Designing a nanobody against a HigA family antitoxin

Target, a HigA family addiction module antitoxin from Gammaproteobacteria: MFTLANPMHPGAFLKEAYMDPMDIKVTQLADKMGVSRSSVSRLVTGKSDLSYEMALRLAKVFKRSASGWMNLQTAYGLYQAKQKLELESI

Starting nanobody, numbered sequentially along the chain: QVQLVETGGGLVQAGGSLRLSCAASGNITDYHMVGWFRQAPGKQRELVAAIINQSFTNYADSVKGRFTISRDNTKGSVYLQMNSLKPEDTAVYYCAARVRVEGGPRKLYWGRGTQVTVSS

Predicted structure:
């Protein structure tokens, strides 16, 4: 098995592996996390990075540690930055 | 229609290994996500492992380093190799897949589950 080097946005992973399988909607998750609906919407659509605070709030809702959530953001963010640096040398 | 069938569950002593298999049937044109979830009695169903977009693999914290999800592209089968099993791994294990069939929308399908019991 090969793992390709294009990591998933943490918000997309949240939607695919947690929200959808558990039938949790954006409004329900926002309520459980104590944040605005727009904050959750921006995260799950990939329009915002996962912050440390949001990772801590996710860890209170799901069985995944805050560091587990931030590892996803780190992998995603480093990949995006690397791609940008490579394009700048063209 | 899509059917997912799990096999390989059973009773095993702590420290042992099991290999779960999931066979999918139907006219599947696209695999978006395949994964294993588990549910112990009285507990919430939880993610064990998933492969998304055929390349992004992720594990629950509690199984990392002990379990390996894999996929056989030739057979279209999904596997879960479970090593160093602990009594807390006891649960019903479900195969799940978000797939598209020809002419249809992408949907999430679940297997019926297979029991894994780890005795001390």
């Amino acid at each position: 098995m090969f793992t390709l080097a294009n990591p998933m946005h943490p918000g997309a992973f949240l939607k695919e592996a947690y929200m959808d399988p558990m039938d949790i909607k954006v409004t329900q998750l926002a309520d459980k996390m104590g944040v605005s609906r727009s904050s959750v919407s921006r995260l799950v659509t990939g329009k915002s990075d996962l912050s440390y605070e949001m990772a801590l709030r996710l860890a209170k809702v799901f069985k995944r540690s805050a560091s587990g959530w931030m590892n996803l953001q780190t992998a995603y963010g480093l990949y995006q930055a690397k791609q940008k640096l490579e394009l700048e040398s063209i | 229609q899509v059917q997912l069938v799990e096999t390989g569950g059973g009773l095993v002593q702590a420290g042992g290994s099991l290999r779960l298999s999931c066979a999918a049937s139907g006219n599947i044109t696209d695999y978006h996500m395949v994964g294993w979830f588990r549910q112990a009695p009285g507990k919430q169903r939880e993610l064990v492992a998933a492969i998304i977009n055929q390349s992004f693999t992720n594990y629950a914290d509690s199984v990392k380093g002990r379990f390996t999800i894999s996929r056989d592209n030739t057979k279209g089968s999904v596997y879960l190799q479970m090593n160093s099993l602990k009594p807390e791994d006891t649960a019903v294990y479900y195969c799940a897949a978000r797939v598209r069939v020809e002419g249809g929308p992408r949907k999430l399908y679940w297997g019926r589950g297979t029991q894994v019991t780890v005795s001390s």

All structures and binding outcomes here are computed predictions, and none was checked by experiment.

1. N53R+L108I, made in the starting nanobody, increased predicted affinity. In CDR2, N53 had made no consistent contact, whereas the long, positive R53 formed a salt bridge with target E16. In CDR3, L108 had only grazed target D20 and P21, while I108 packed against P21. The pose shifted too: binder F37, Q44 and I52 gained contacts with target M22, V61 and A17, respectively, and binder D61 lost its hydrogen bond to the backbone of target S65. Either substitution may have helped, and both were carried forward.

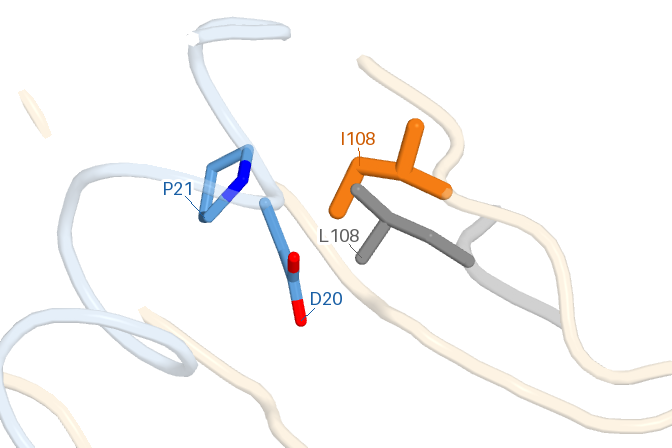
L108I beside target D20 and P21, with the old side chain in gray, the new one in orange and target residues in blue. The close-ups each come from a single predicted structure, whose polar contacts are dashed; a bond that most other predictions lack is treated as absent in the text.

2. Y59K+I108F was predicted to destabilize the complex greatly relative to the best design so far. Position 59 in CDR2 only brushed target R64 before and after, and F108 met target P21 as I108 had. Binder F56 lost touch with target L72. Placing lysine near an arginine may have been unfavorable, but the contacts explain little of so large a drop.

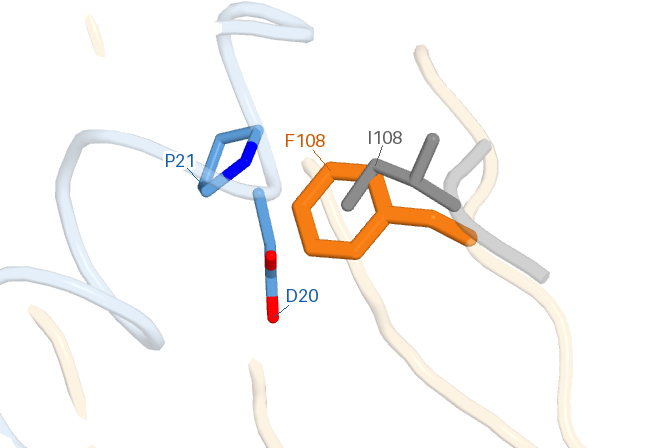
I108F with target D20 and P21.

3. With F56M+N58L, predicted affinity fell steeply, and the nanobody could not be placed reliably on the target. In CDR2, F56 had covered target P7, M8, F13 and L72, while N58 had packed on F13 and hydrogen-bonded to R64. Methionine lacks the flat ring and leucine cannot make that hydrogen bond, so either loss could have mattered.

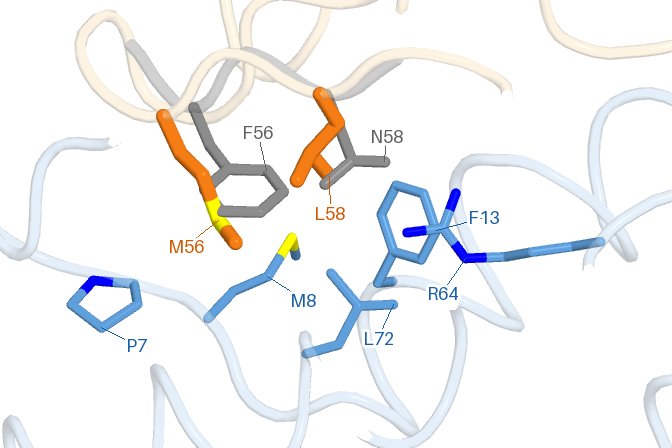
F56M+N58L with target P7, M8, F13, R64 and L72.

4. F56N+N58T also caused a large decrease in predicted affinity. The small, polar N56 reached only M8 of the target's hydrophobic patch. T58 stayed against target F13 but made no hydrogen bond to R64, and framework E46 lost its salt bridge with target K63. Shrinking both side chains probably left the patch poorly covered.

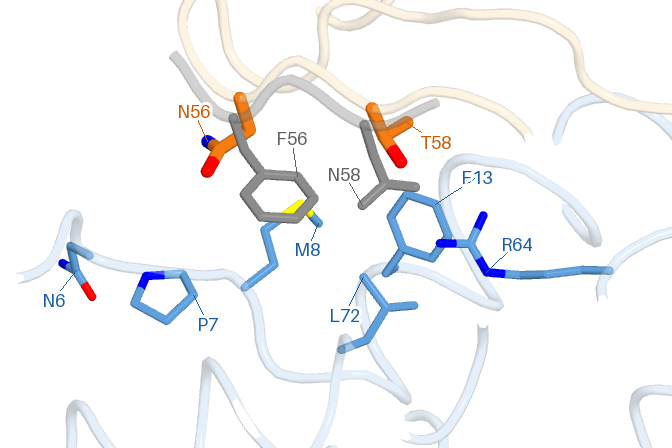
F56N+N58T with target P7, M8, F13, R64 and L72.

5. N58D+Y59E was predicted to destabilize the complex. D58 still packed on target F13 and turned the hydrogen bond with R64 into a salt bridge, while E59 gave up the tyrosine's faint contact with R64. A new salt bridge was therefore no guarantee of improvement, perhaps because a charge beside a hydrophobic patch is costly to strip of water.

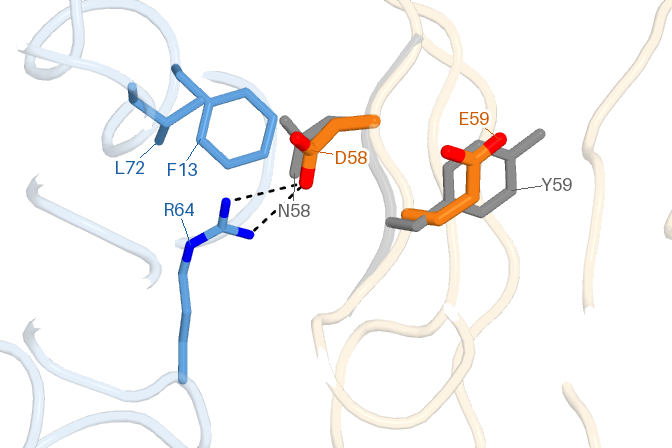
N58D+Y59E with target F13, R64 and L72.

6. Predicted affinity decreased with I52P+Y59W. I52 in CDR2 had lain against target M8, F13, E16 and A17; proline retained only M8 and F13, and W59 found no lasting partner. Binder A50 picked up target F13 and binder R98 moved clear of the like-charged target K15, but binder H32 lost its hydrogen bond to E16. Proline's constrained backbone may have disturbed the loops around that glutamate.

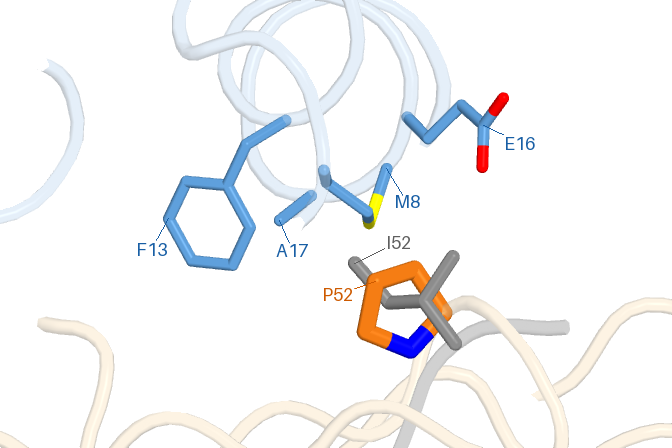
I52P with target M8, F13, E16 and A17.

7. F56W+N58D sharply lowered predicted affinity. The larger ring lay against target N6, P7 and M8 and no longer reached F13 or L72, while D58 again paired with R64. Binder D61 regained its hydrogen bond to the backbone of target S65, but binder Q44 and W110 lost theirs to target V61 and P21. Tryptophan seemed a poor fit for the phenylalanine's site, though the aspartate may have shared the cost.

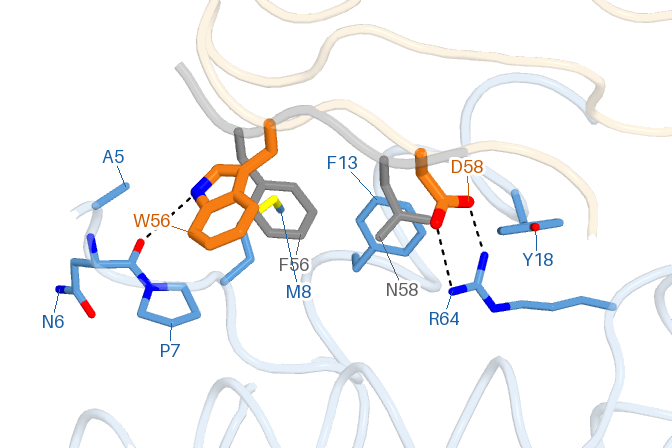
F56W+N58D with target N6, P7, M8, F13 and R64.

8. H32K+M33W, both in CDR1, was predicted to destabilize the complex severely. H32 had hydrogen-bonded to target E16, and M33 had rested on P21. In a shifted pose, K32 met target M8, while W33 packed on M8, F13 and E16 and hydrogen-bonded to E16. Binder F37 and R98 gained contacts with target A17 and E16, but the framework lost contacts with target M22, V61 and K63. The bulky tryptophan may have won local contacts at the expense of the overall fit.

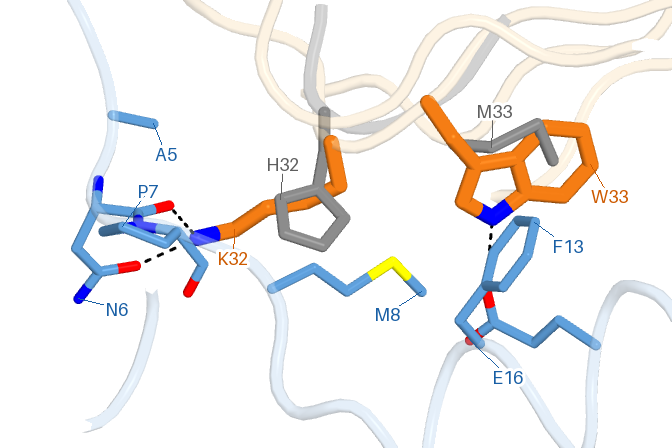
H32K+M33W with target M8, F13 and E16, the old binder laid onto the new pose.

9. H32L+N58Y decreased predicted affinity. Leucine could not hydrogen-bond to target E16 and made no sustained contact. Y58 gave up the bond to target R64 and spread over M8, F13 and L72, while binder F56 lost F13 and L72, suggesting that the two rings competed for one surface. Added packing between binder R98 and target D20 did not compensate.

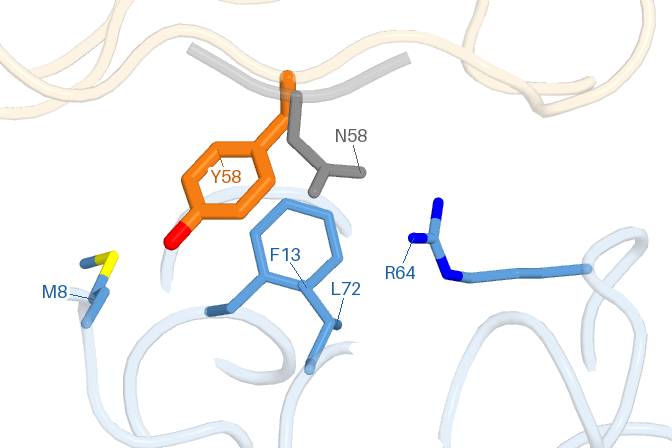
N58Y with target M8, F13, R64 and L72.

10. M33F+I52V was predicted to stabilize the complex. F33 kept the methionine's contact with target P21 and added A17, while the shorter V52 released A17 but held M8, F13 and E16. The two may have been complementary, with valine leaving room for a ring over the small alanine, although neither was tested alone. Both were carried forward into the new best design so far.

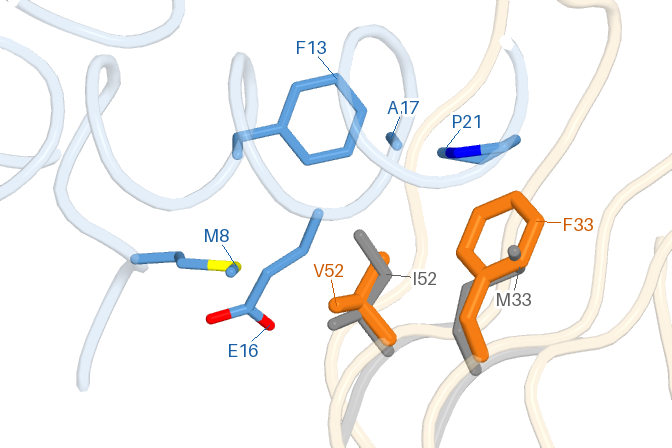
M33F+I52V with target M8, F13, E16, A17 and P21.

11. Compared with that design, T57I+R98Y lowered predicted affinity. Position 57 in CDR2 had no regular target contact with either side chain. R98 in CDR3 had formed a salt bridge with target D20, which the neutral tyrosine merely skimmed. That bridge was probably worth more than the relief from repulsion by nearby target K15.

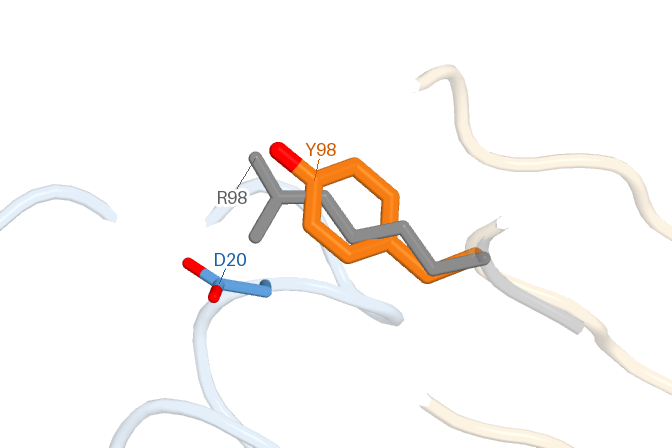
R98Y with target D20.

12. A large decrease in predicted affinity followed F33L+F56L. L33 kept target A17 but lost P21, and L56 kept M8 but lost F13 and L72. Binder Q44 and V52 also parted from target F62 and E16, respectively. Leucine is hydrophobic, yet it apparently could not span these surfaces as the flat rings had.

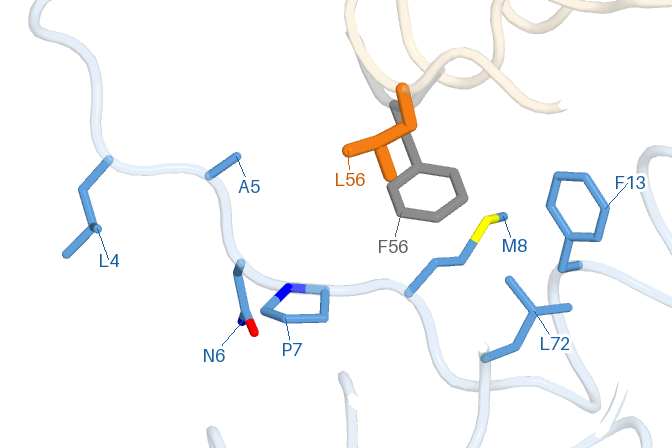
F56L with target P7, M8, F13 and L72.

13. H32F+F56W was predicted to destabilize the complex substantially. F32 lost the hydrogen bond to target E16 and gained nothing in its place, though binder R98 added packing on target D20. As in round 7, W56 lay on target P7 and M8, away from F13 and L72, again suggesting that a larger ring suited this site poorly.

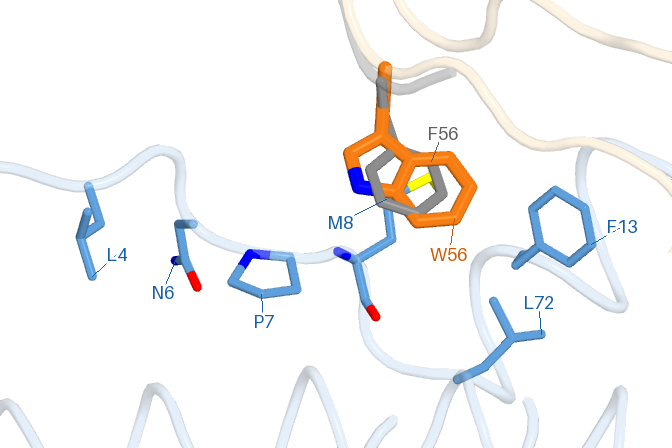
F56W with target P7, M8, F13 and L72.

14. With F56H+Y59F, predicted affinity decreased. H56 packed on target P7 and M8 and hydrogen-bonded to the backbone of N6, but it too missed F13 and L72. F59 brushed target R64 just as tyrosine had. The drop was milder than in earlier rounds that replaced F56, possibly because of the added hydrogen bond or the conservative accompanying substitution.

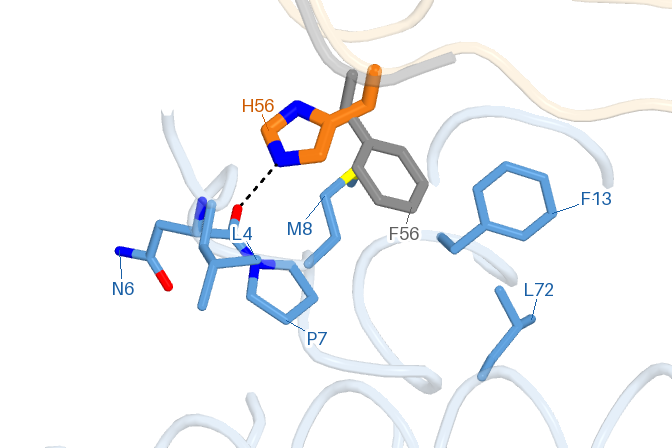
F56H with target N6, P7, M8, F13 and L72.

15. F56L+Y59D cut predicted affinity heavily. L56 again touched only target M8, and D59 remained marginal to R64 despite its opposite charge. Framework Q44 and L47 lost their packing on target F62 and F13, respectively. With F33 intact this time, the result pointed further toward the loss of F56, though D59 could have contributed.

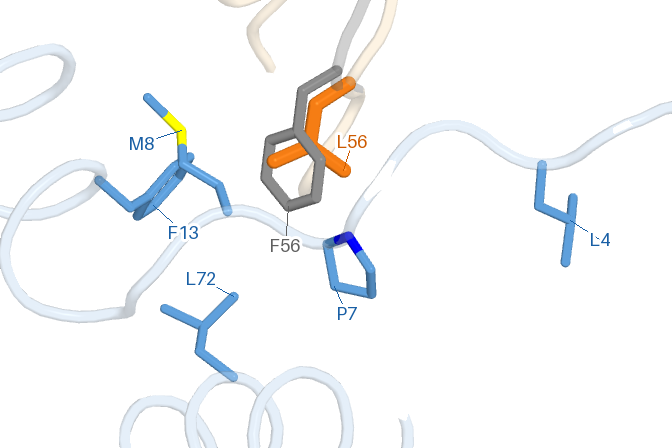
F56L with target M8, F13 and L72.

16. H32R+S55T left predicted affinity essentially unchanged. R32 replaced the histidine's hydrogen bond to target E16 with a salt bridge, and position 55 in CDR2 stayed out of steady contact. Since binder R53 already paired with E16, a second positive charge may have added little. The substitutions were not kept.

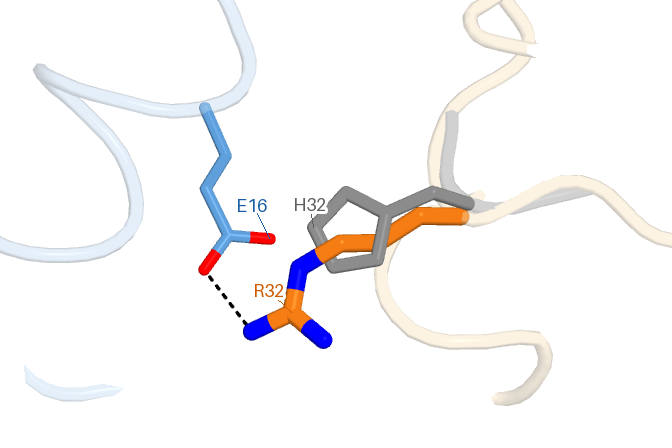
H32R with target E16.

17. R53S+N58K was predicted to destabilize the complex greatly, and no dependable pose emerged. R53 had packed on target M8 and E16 and formed a salt bridge with E16, a reach and charge that serine lacks. Lysine put a positive charge where N58 had hydrogen-bonded to the positive target R64. Either could plausibly have undermined the interface.

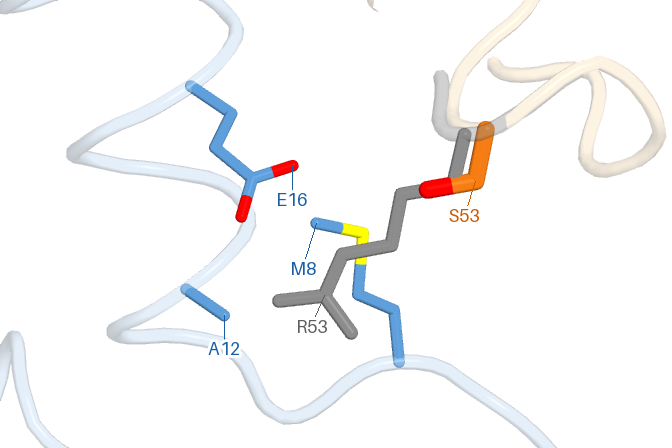
R53S with target M8, A12 and E16, the variant laid onto the earlier design's pose.

18. Predicted affinity dropped far with R53D+N58D. D53 scarcely reached target M8 and lost the salt bridge with E16, whose charge it now shared. D58 once more packed on target F13 and paired with R64, while binder Q44 lost target F62. The drop exceeded that of round 5, which also included N58D, hinting that the charge reversal was costly.

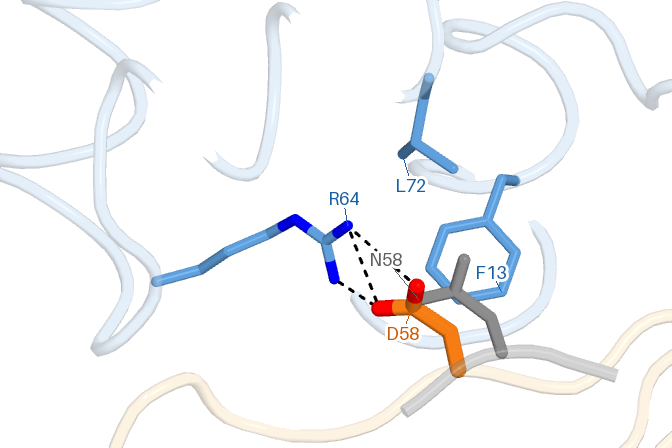
N58D with target F13, R64 and L72.

19. F56M+Y59E brought a large decrease in predicted affinity. The flexible M56 lay against target N6 and M8 instead of M8, F13 and L72, and E59 had no persistent contact. The uncovered hydrophobic surface was a likely cause, although the glutamate's effect was not separated from it.

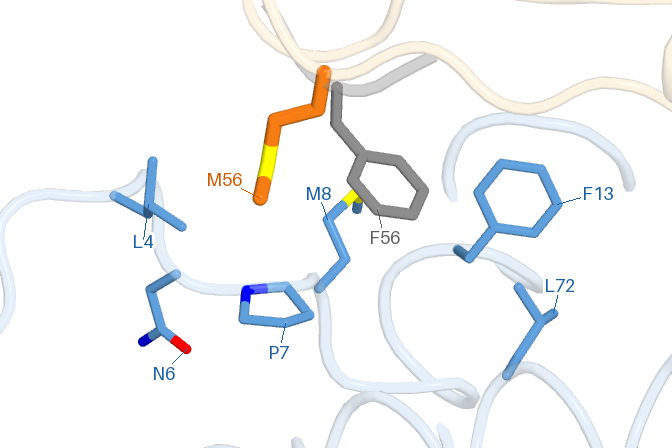
F56M with target N6, M8, F13 and L72.

The best design overall came from round 10 and carried M33F+I52V+N53R+L108I. Its interface was modelled with confidence, and its predicted affinity was far higher than that of the starting nanobody.

Final sequence: QVQLVETGGGLVQAGGSLRLSCAASGNITDYHFVGWFRQAPGKQRELVAAIVRQSFTNYADSVKGRFTISRDNTKGSVYLQMNSLKPEDTAVYYCAARVRVEGGPRKIYWGRGTQVTVSS

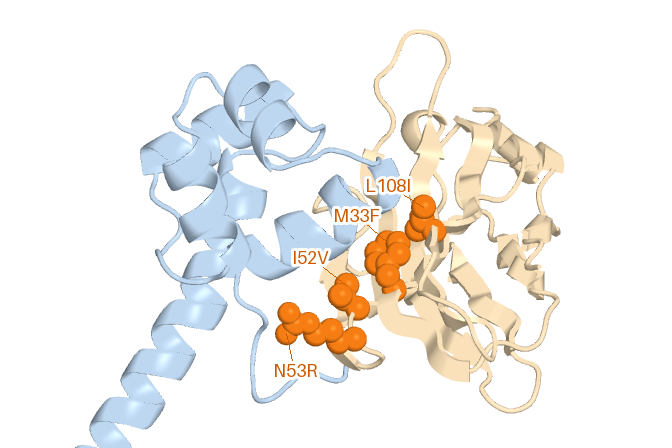
The whole final complex, with the target in pale blue, the binder in pale orange and side chains that differ from the start as orange spheres.

Because substitutions came in pairs, preferences at single positions remain inferences. The predictions favored close-fitting nonpolar cover for two target patches. At M8, F13 and L72, that meant phenylalanine at binder position 56, supported by valine at 52 and by a neutral asparagine at 58 that also hydrogen-bonded to target R64. Around target A17, P21 and M22, it meant binder F33 and I108 together with framework F37 and W110. Framework Q44, E46 and L47 extended the interface to target V61, F62, K63 and Y18.

The target's acidic residues favored positive or hydrogen-bonding partners: arginine at binder 53 and histidine or arginine at 32 for E16, and arginine at 98 for D20.

The predictions argued against replacing binder F56, since every alternative that could be placed missed target F13 and L72. They also disfavored designs with a charged or bulky residue at binder 58, proline at 52, tryptophan or leucine at 33, a nonpolar residue at 32, or no arginine at 53 or 98. Binder Y59 hardly met the target, yet no design that replaced it improved, so the predictions favored leaving it in place.